# Reshaping a nanobody's interface with XerC

The target is the core-binding domain of the tyrosine recombinase XerC from Azotobacter vinelandii.

Target sequence: MQADLDAFLDHLRNERQVSQHTLDGYRRDLAKVHAHCEREGLDAWSALDAGRLRRLIARLHLQGHSSRSLARLLSALRGFYRYLL

Starting nanobody: EVQLVESGGGVVQPGGSLRLSCAASGFKKGPDFNYWYRQAAGIERELIATIDQWGETEYVDSVKGRFTISRDNSENTMYLQMNSLRAEDTGLYYCARAGGGNFLPIYWGQGTLVTVSS

The site is mostly helical. Target residues R52, R54, R55 and R59 supply positive charge, while A50, L53, I57, A58, L62, L70 and L74 offer nonpolar surface. Numbering runs sequentially along each chain rather than following an antibody scheme.

At the start, the binder's CDR1 lays F33 against target R54, R55 and A58, and its CDR2 meets R55, A58 and R59. In CDR3, F103 and L104 cover nonpolar residues, while framework Y37 and L47 rest against target H61.

Each design makes replacements in the template, the best binder so far. All structures and binding effects are computed predictions, not measurements.

## 1. E58Q

Once E58Q is introduced, the predicted interaction strengthens. This CDR2 residue gives up a salt bridge to target R59, but glutamine still lies against that arginine, reaches target L62 and hydrogen-bonds to the backbone of target R55. An amide can donate a hydrogen bond where a carboxylate cannot, which may help. This design becomes the template.

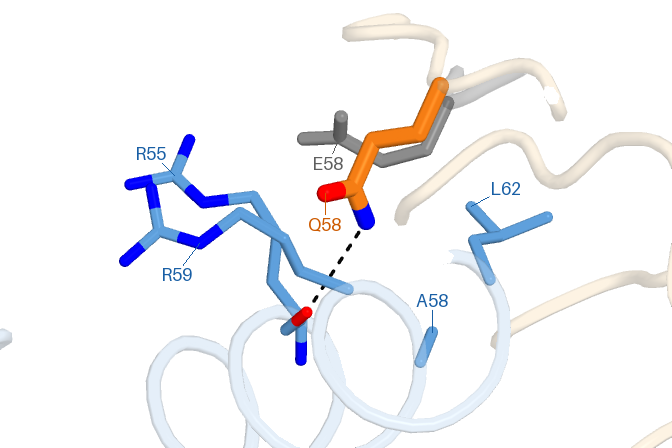
E58Q, with the old side chain in gray, the new one in orange, and target R55, A58, R59 and L62 in blue. These views use one predicted model apiece and draw its polar contacts as dashes; the description keeps to bonds found in a majority of the models.

## 2. F33D

The predicted consequence of F33D is weakened binding. Aspartate trades the ring's packing against target R54, R55 and A58 for a salt bridge to R54. Binder D52 also loses its salt bridge to target R55, and binder F103 leaves target A50. Nonpolar coverage seems to matter more here than charge, and F33 stays.

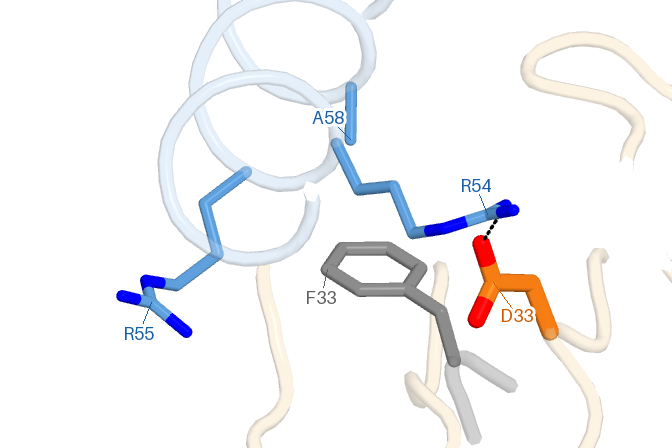
F33D beside target R54, R55 and A58.

## 3. A98V

Variant A98V is predicted to bind on par with the template. In CDR3, alanine only grazes target R54, whereas valine settles against it. Binder W54 and Q58 gain contacts too, but extra contacts need not bring a benefit, and A98 is retained.

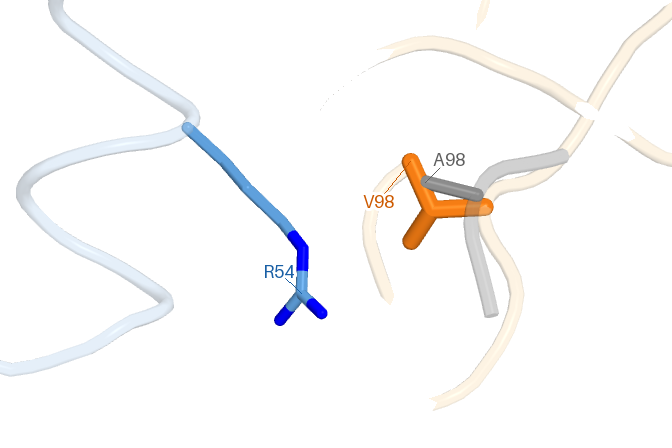
A98V beside target R54.

## 4. G100W

Were the binder to take on G100W, binding would be expected to stay about the same. Like glycine, tryptophan hardly reaches target R54 from this CDR3 position, so its large ring adds little to the interface. The template is unchanged.

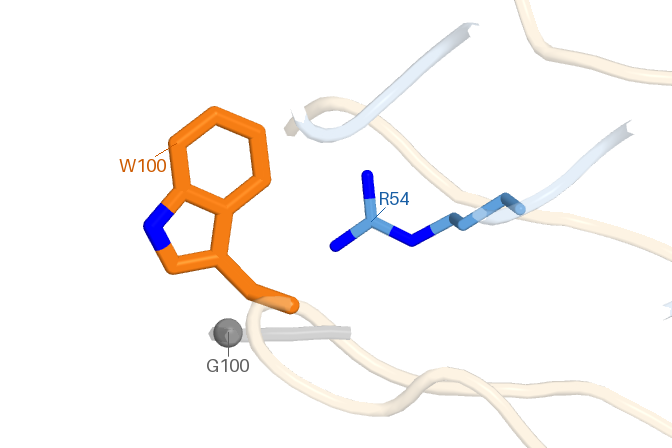
G100W with target R54.

## 5. F33Y+T50W

Once F33Y+T50W is introduced, the modelled interaction weakens greatly. In the template, F33 covers target R54, R55 and A58, and CDR2's T50 just brushes A58. Neither new residue can be placed reliably. Crowding around A58 is plausible, but neither replacement can be blamed alone, and both are dropped.

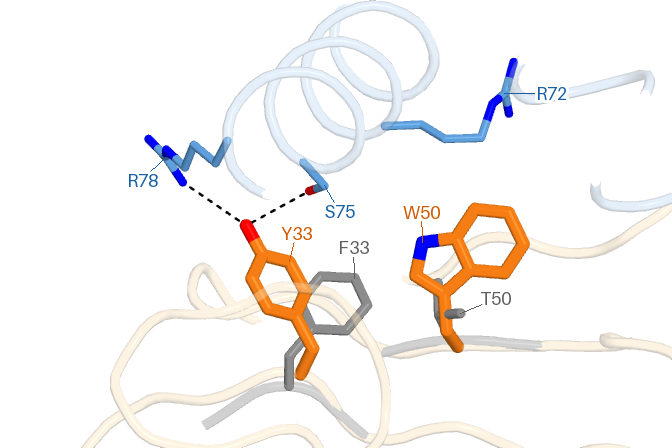
F33Y+T50W, with the old binder laid onto the new pose, and target R72, S75 and R78.

## 6. Y59F

The computed consequence of Y59F is preserved binding. Either ring at this CDR2 position makes only glancing contact with target L62, suggesting that the tyrosine hydroxyl contributes little to the interface. The template keeps Y59.

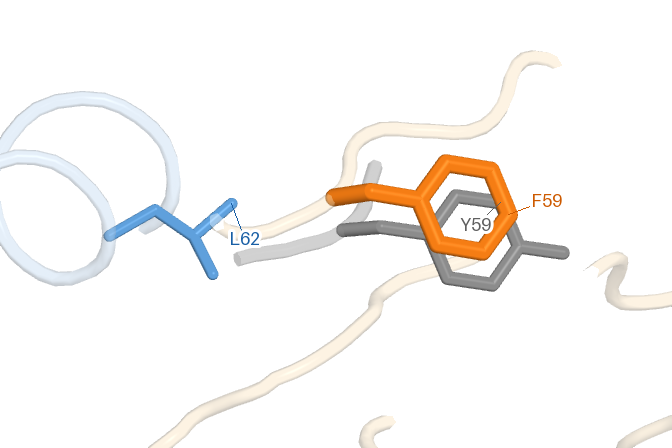
Y59F near target L62.

## 7. G101W

Variant G101W is predicted to bind more loosely than the template. Both residues only skim target R54, so the contacts do not explain the loss. Glycine may allow a CDR3 backbone shape that tryptophan disfavors, and it stays.

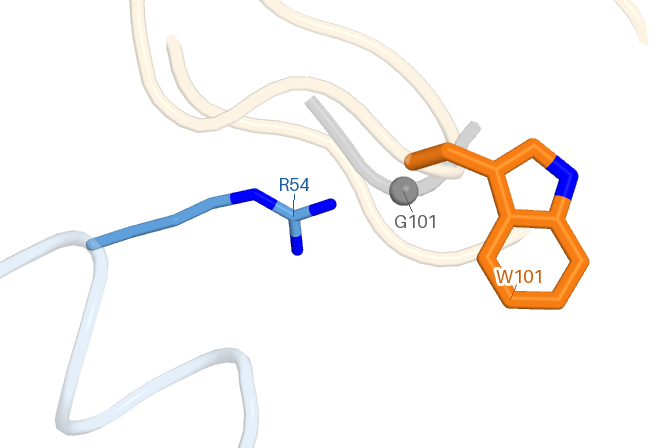
G101W with target R54.

## 8. N102S

Were the binder to take on N102S, no real change in binding would be expected. This CDR3 residue hydrogen-bonds to target R54 through its backbone, which serine does too. That probably explains the tolerance. N102 is retained.

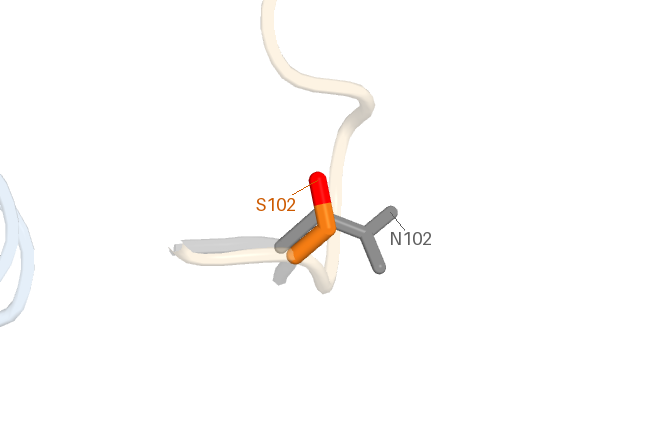
N102S, with no target residue close enough to be drawn.

## 9. W54G

Once W54G is introduced, the predicted interaction persists essentially unaltered. The CDR2 tryptophan rests on target G51, while glycine finds no lasting contact. Neighbors may compensate: binder D52 now packs against target R55, and binder Q58 hydrogen-bonds to target R59. The template keeps W54.

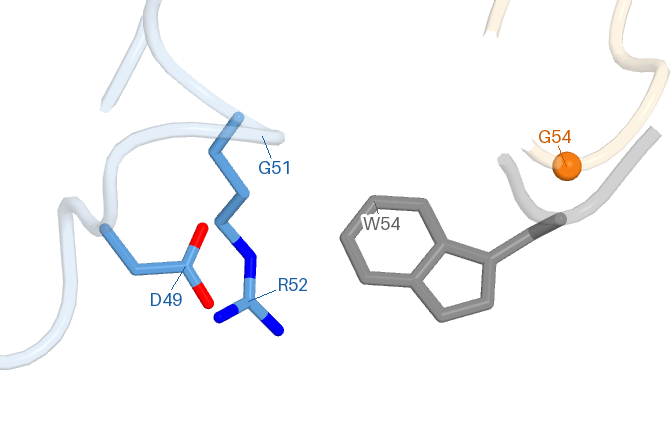
W54G near target D49, G51 and R52.

## 10. F103M

The predicted consequence of F103M is preserved binding. Methionine touches the same target residues as phenylalanine: A50, L53, R54 and L74. This patch appears to suit a sizeable hydrophobic side chain, aromatic or not. F103 stays.

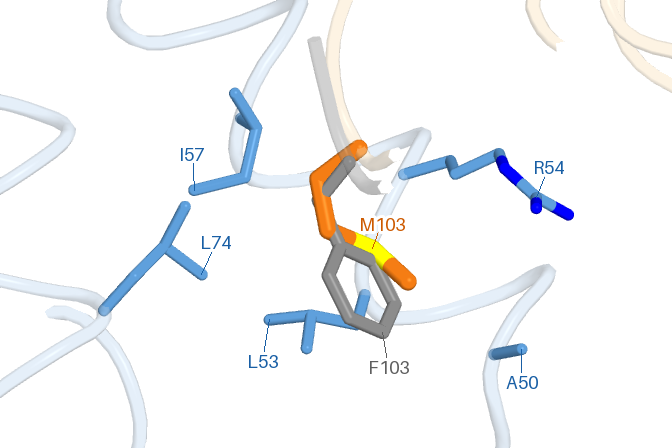
F103M among target A50, L53, R54, I57 and L74.

## 11. E56W+N102W

Variant E56W+N102W is modelled as a looser binder than the template. In CDR2, W56 leans on target R55, which glutamate scarcely reached, and in CDR3, W102 keeps the backbone hydrogen bond to target R54. These contacts reveal neither the cause nor which replacement is responsible. Both are discarded.

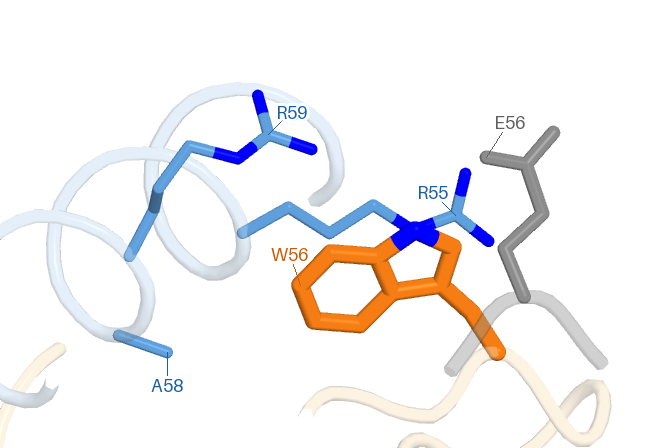
E56W with target R55, A58 and R59.

## 12. G99D+L104F

Were the binder to take on G99D+L104F, the expected result would be improved binding. In CDR3, D99 makes a backbone hydrogen bond to target R54, where glycine had no stable contact. F104 keeps leucine's contacts with target I57 and L70 and extends to S67 and L74.

The ring may fill this largely nonpolar patch better, and an acid may suit the nearby arginines, but their contributions cannot be separated. Both enter the template.

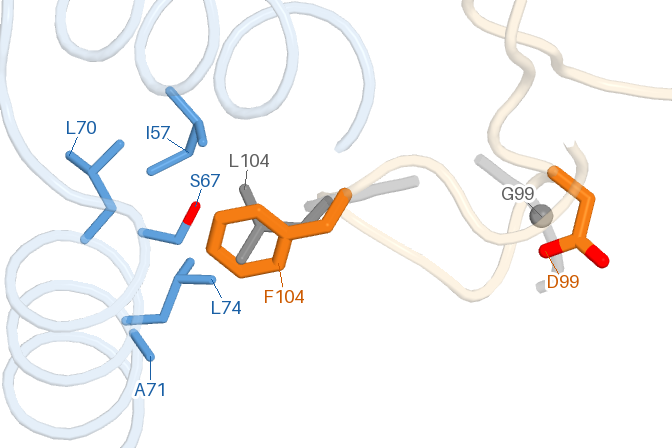
G99D+L104F with target I57, S67, L70, A71 and L74.

## 13. E56W+D99F

Once E56W+D99F is introduced, the computed interaction weakens. Binder position 56 still lies against target R55, but F99 loses the backbone bond to target R54, and packing on target A50, G51 and A58 diminishes elsewhere. Either replacement could be responsible, and neither is kept.

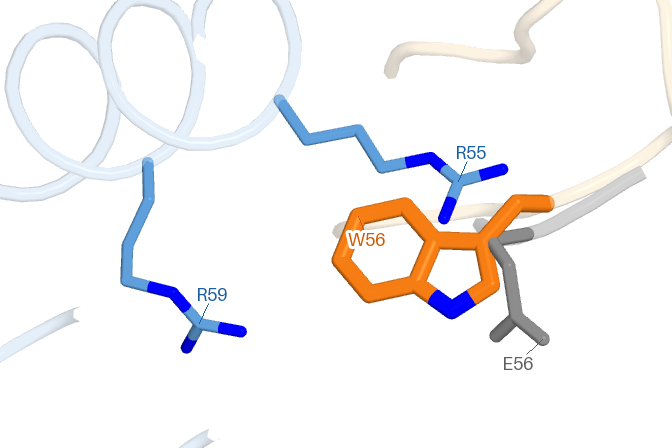
E56W beside target R55 and R59.

## 14. Q58R

The predicted consequence of Q58R is greatly weakened binding. Glutamine hydrogen-bonds to the backbone of target R55 and rests against R59, whereas the new arginine has no dependable placement. Repulsion from those target arginines is a reasonable inference. Q58 stays.

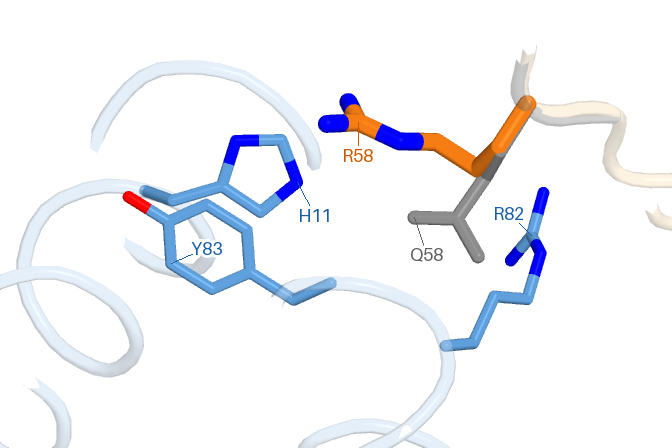
Q58R, with the old binder laid onto the new pose, and target H11, R82 and Y83.

## 15. F33M

Variant F33M is predicted to bind more tightly than the template. Methionine covers target R54, R55 and A58, as phenylalanine did, while binder W54 gains packing against target R52 and R55. A flexible chain may fit the arginines' nonpolar stems better than a rigid ring, while preserving the coverage aspartate lost. M33 joins the template.

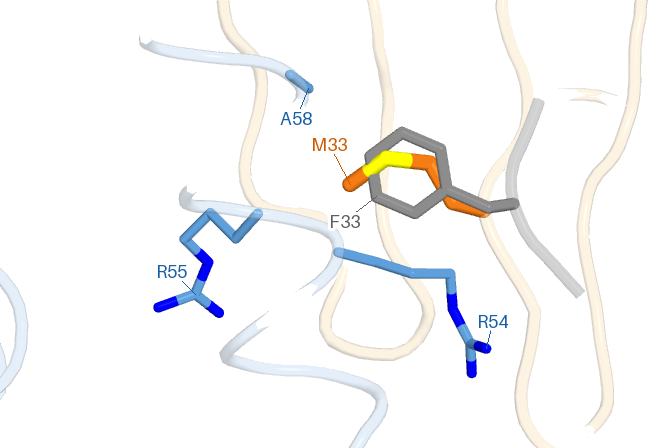
F33M against target R54, R55 and A58.

## 16. E56I

Were the binder to take on E56I, predicted binding would remain about the same. Isoleucine lies against target R55 just as glutamate does, so a negative charge seems dispensable here despite the neighboring arginine. The template keeps E56.

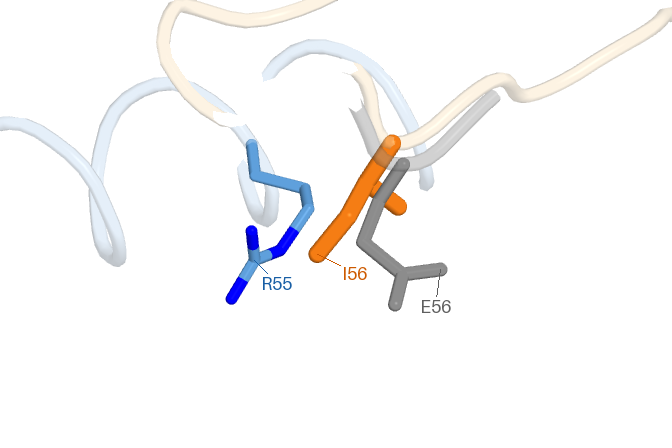
E56I beside target R55.

## 17. Y35N+T50M

Once Y35N+T50M is introduced, the modelled interaction weakens. In CDR1, N35 loses tyrosine's faint contact with target R54. Binder M50 keeps threonine's contact with target A58 and adds R55, but binder M33 loses both. The methionines may compete for one surface, though Y35N could also contribute. The pair is dropped.

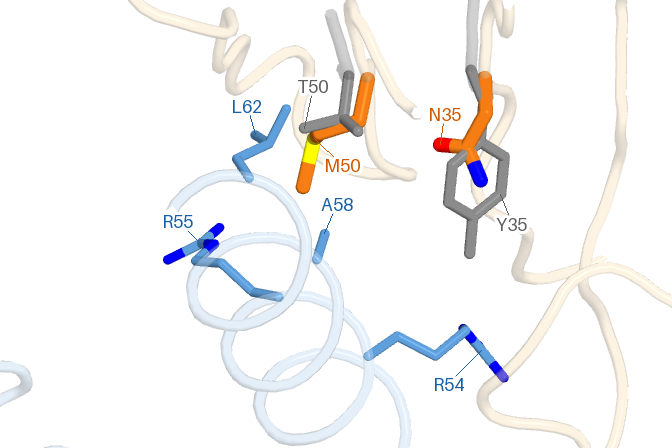
Y35N+T50M with target R54, R55, A58 and L62.

## 18. Q58M

The expected consequence of Q58M is preserved binding. Methionine gives up the hydrogen bond to the backbone of target R55 and instead packs along R55, A58 and R59, while some contacts lapse elsewhere. An uncharged side chain of suitable length may matter more than that particular bond. Q58 is retained.

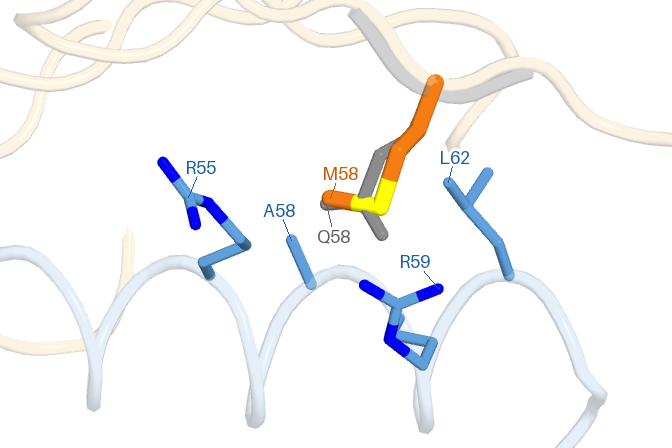
Q58M with target R55, A58, R59 and L62.

## 19. W54K

Variant W54K is predicted to bind more loosely than the template. Lysine forfeits tryptophan's packing against target G51, R52 and R55 and brings positive charge close to R52. Because glycine was tolerated, albeit in an earlier template, repulsion seems a likelier cause than the missing ring alone. W54 stays.

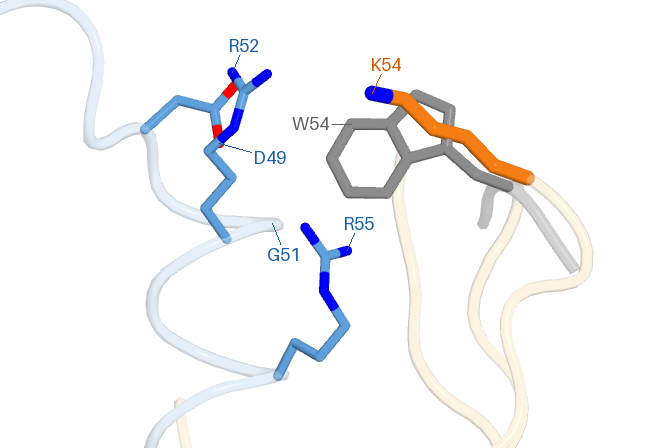
W54K near target D49, G51, R52 and R55.

## What this target wants from a binder

The best binder is design 15, which carries F33M+E58Q+G99D+L104F. Its predicted binding is far better than that of the starting nanobody, with moderate confidence in the modelled interface.

Final sequence: EVQLVESGGGVVQPGGSLRLSCAASGFKKGPDMNYWYRQAAGIERELIATIDQWGETQYVDSVKGRFTISRDNSENTMYLQMNSLRAEDTGLYYCARADGGNFFPIYWGQGTLVTVSS

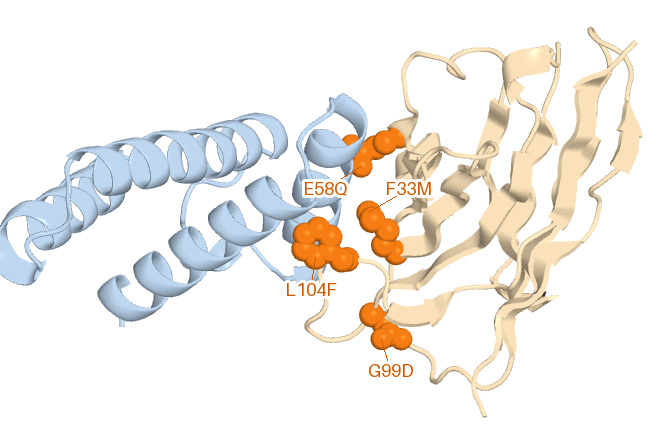
The final complex, with the target in pale blue, the binder in pale orange and the side chains of F33M+E58Q+G99D+L104F as orange spheres.

The predictions favor packing along the target's arginines over simply matching their charge. Binder position 33 does best with flexible, nonpolar methionine across target R54, R55 and A58. Binder position 58 prefers uncharged glutamine or methionine beside target R55 and R59. Around them, binder D52 forms a salt bridge with target R55, T50 touches target A58, and L47 covers target H61 and L62.

In CDR3, the predictions favor large hydrophobic residues: phenylalanine or methionine at 103 for the patch around target L53, and phenylalanine at 104 for target I57, L70 and L74, although F104's gain is seen only together with D99. The loop also holds target R54 through backbone hydrogen bonds, made in the final model by G100 and N102.

The predictions argue against positive charge at binder positions 54 and 58, aspartate at 33 and tryptophan at 101. Larger residues at 50 and tryptophan at 56 also deserve caution, though they appear only in paired replacements.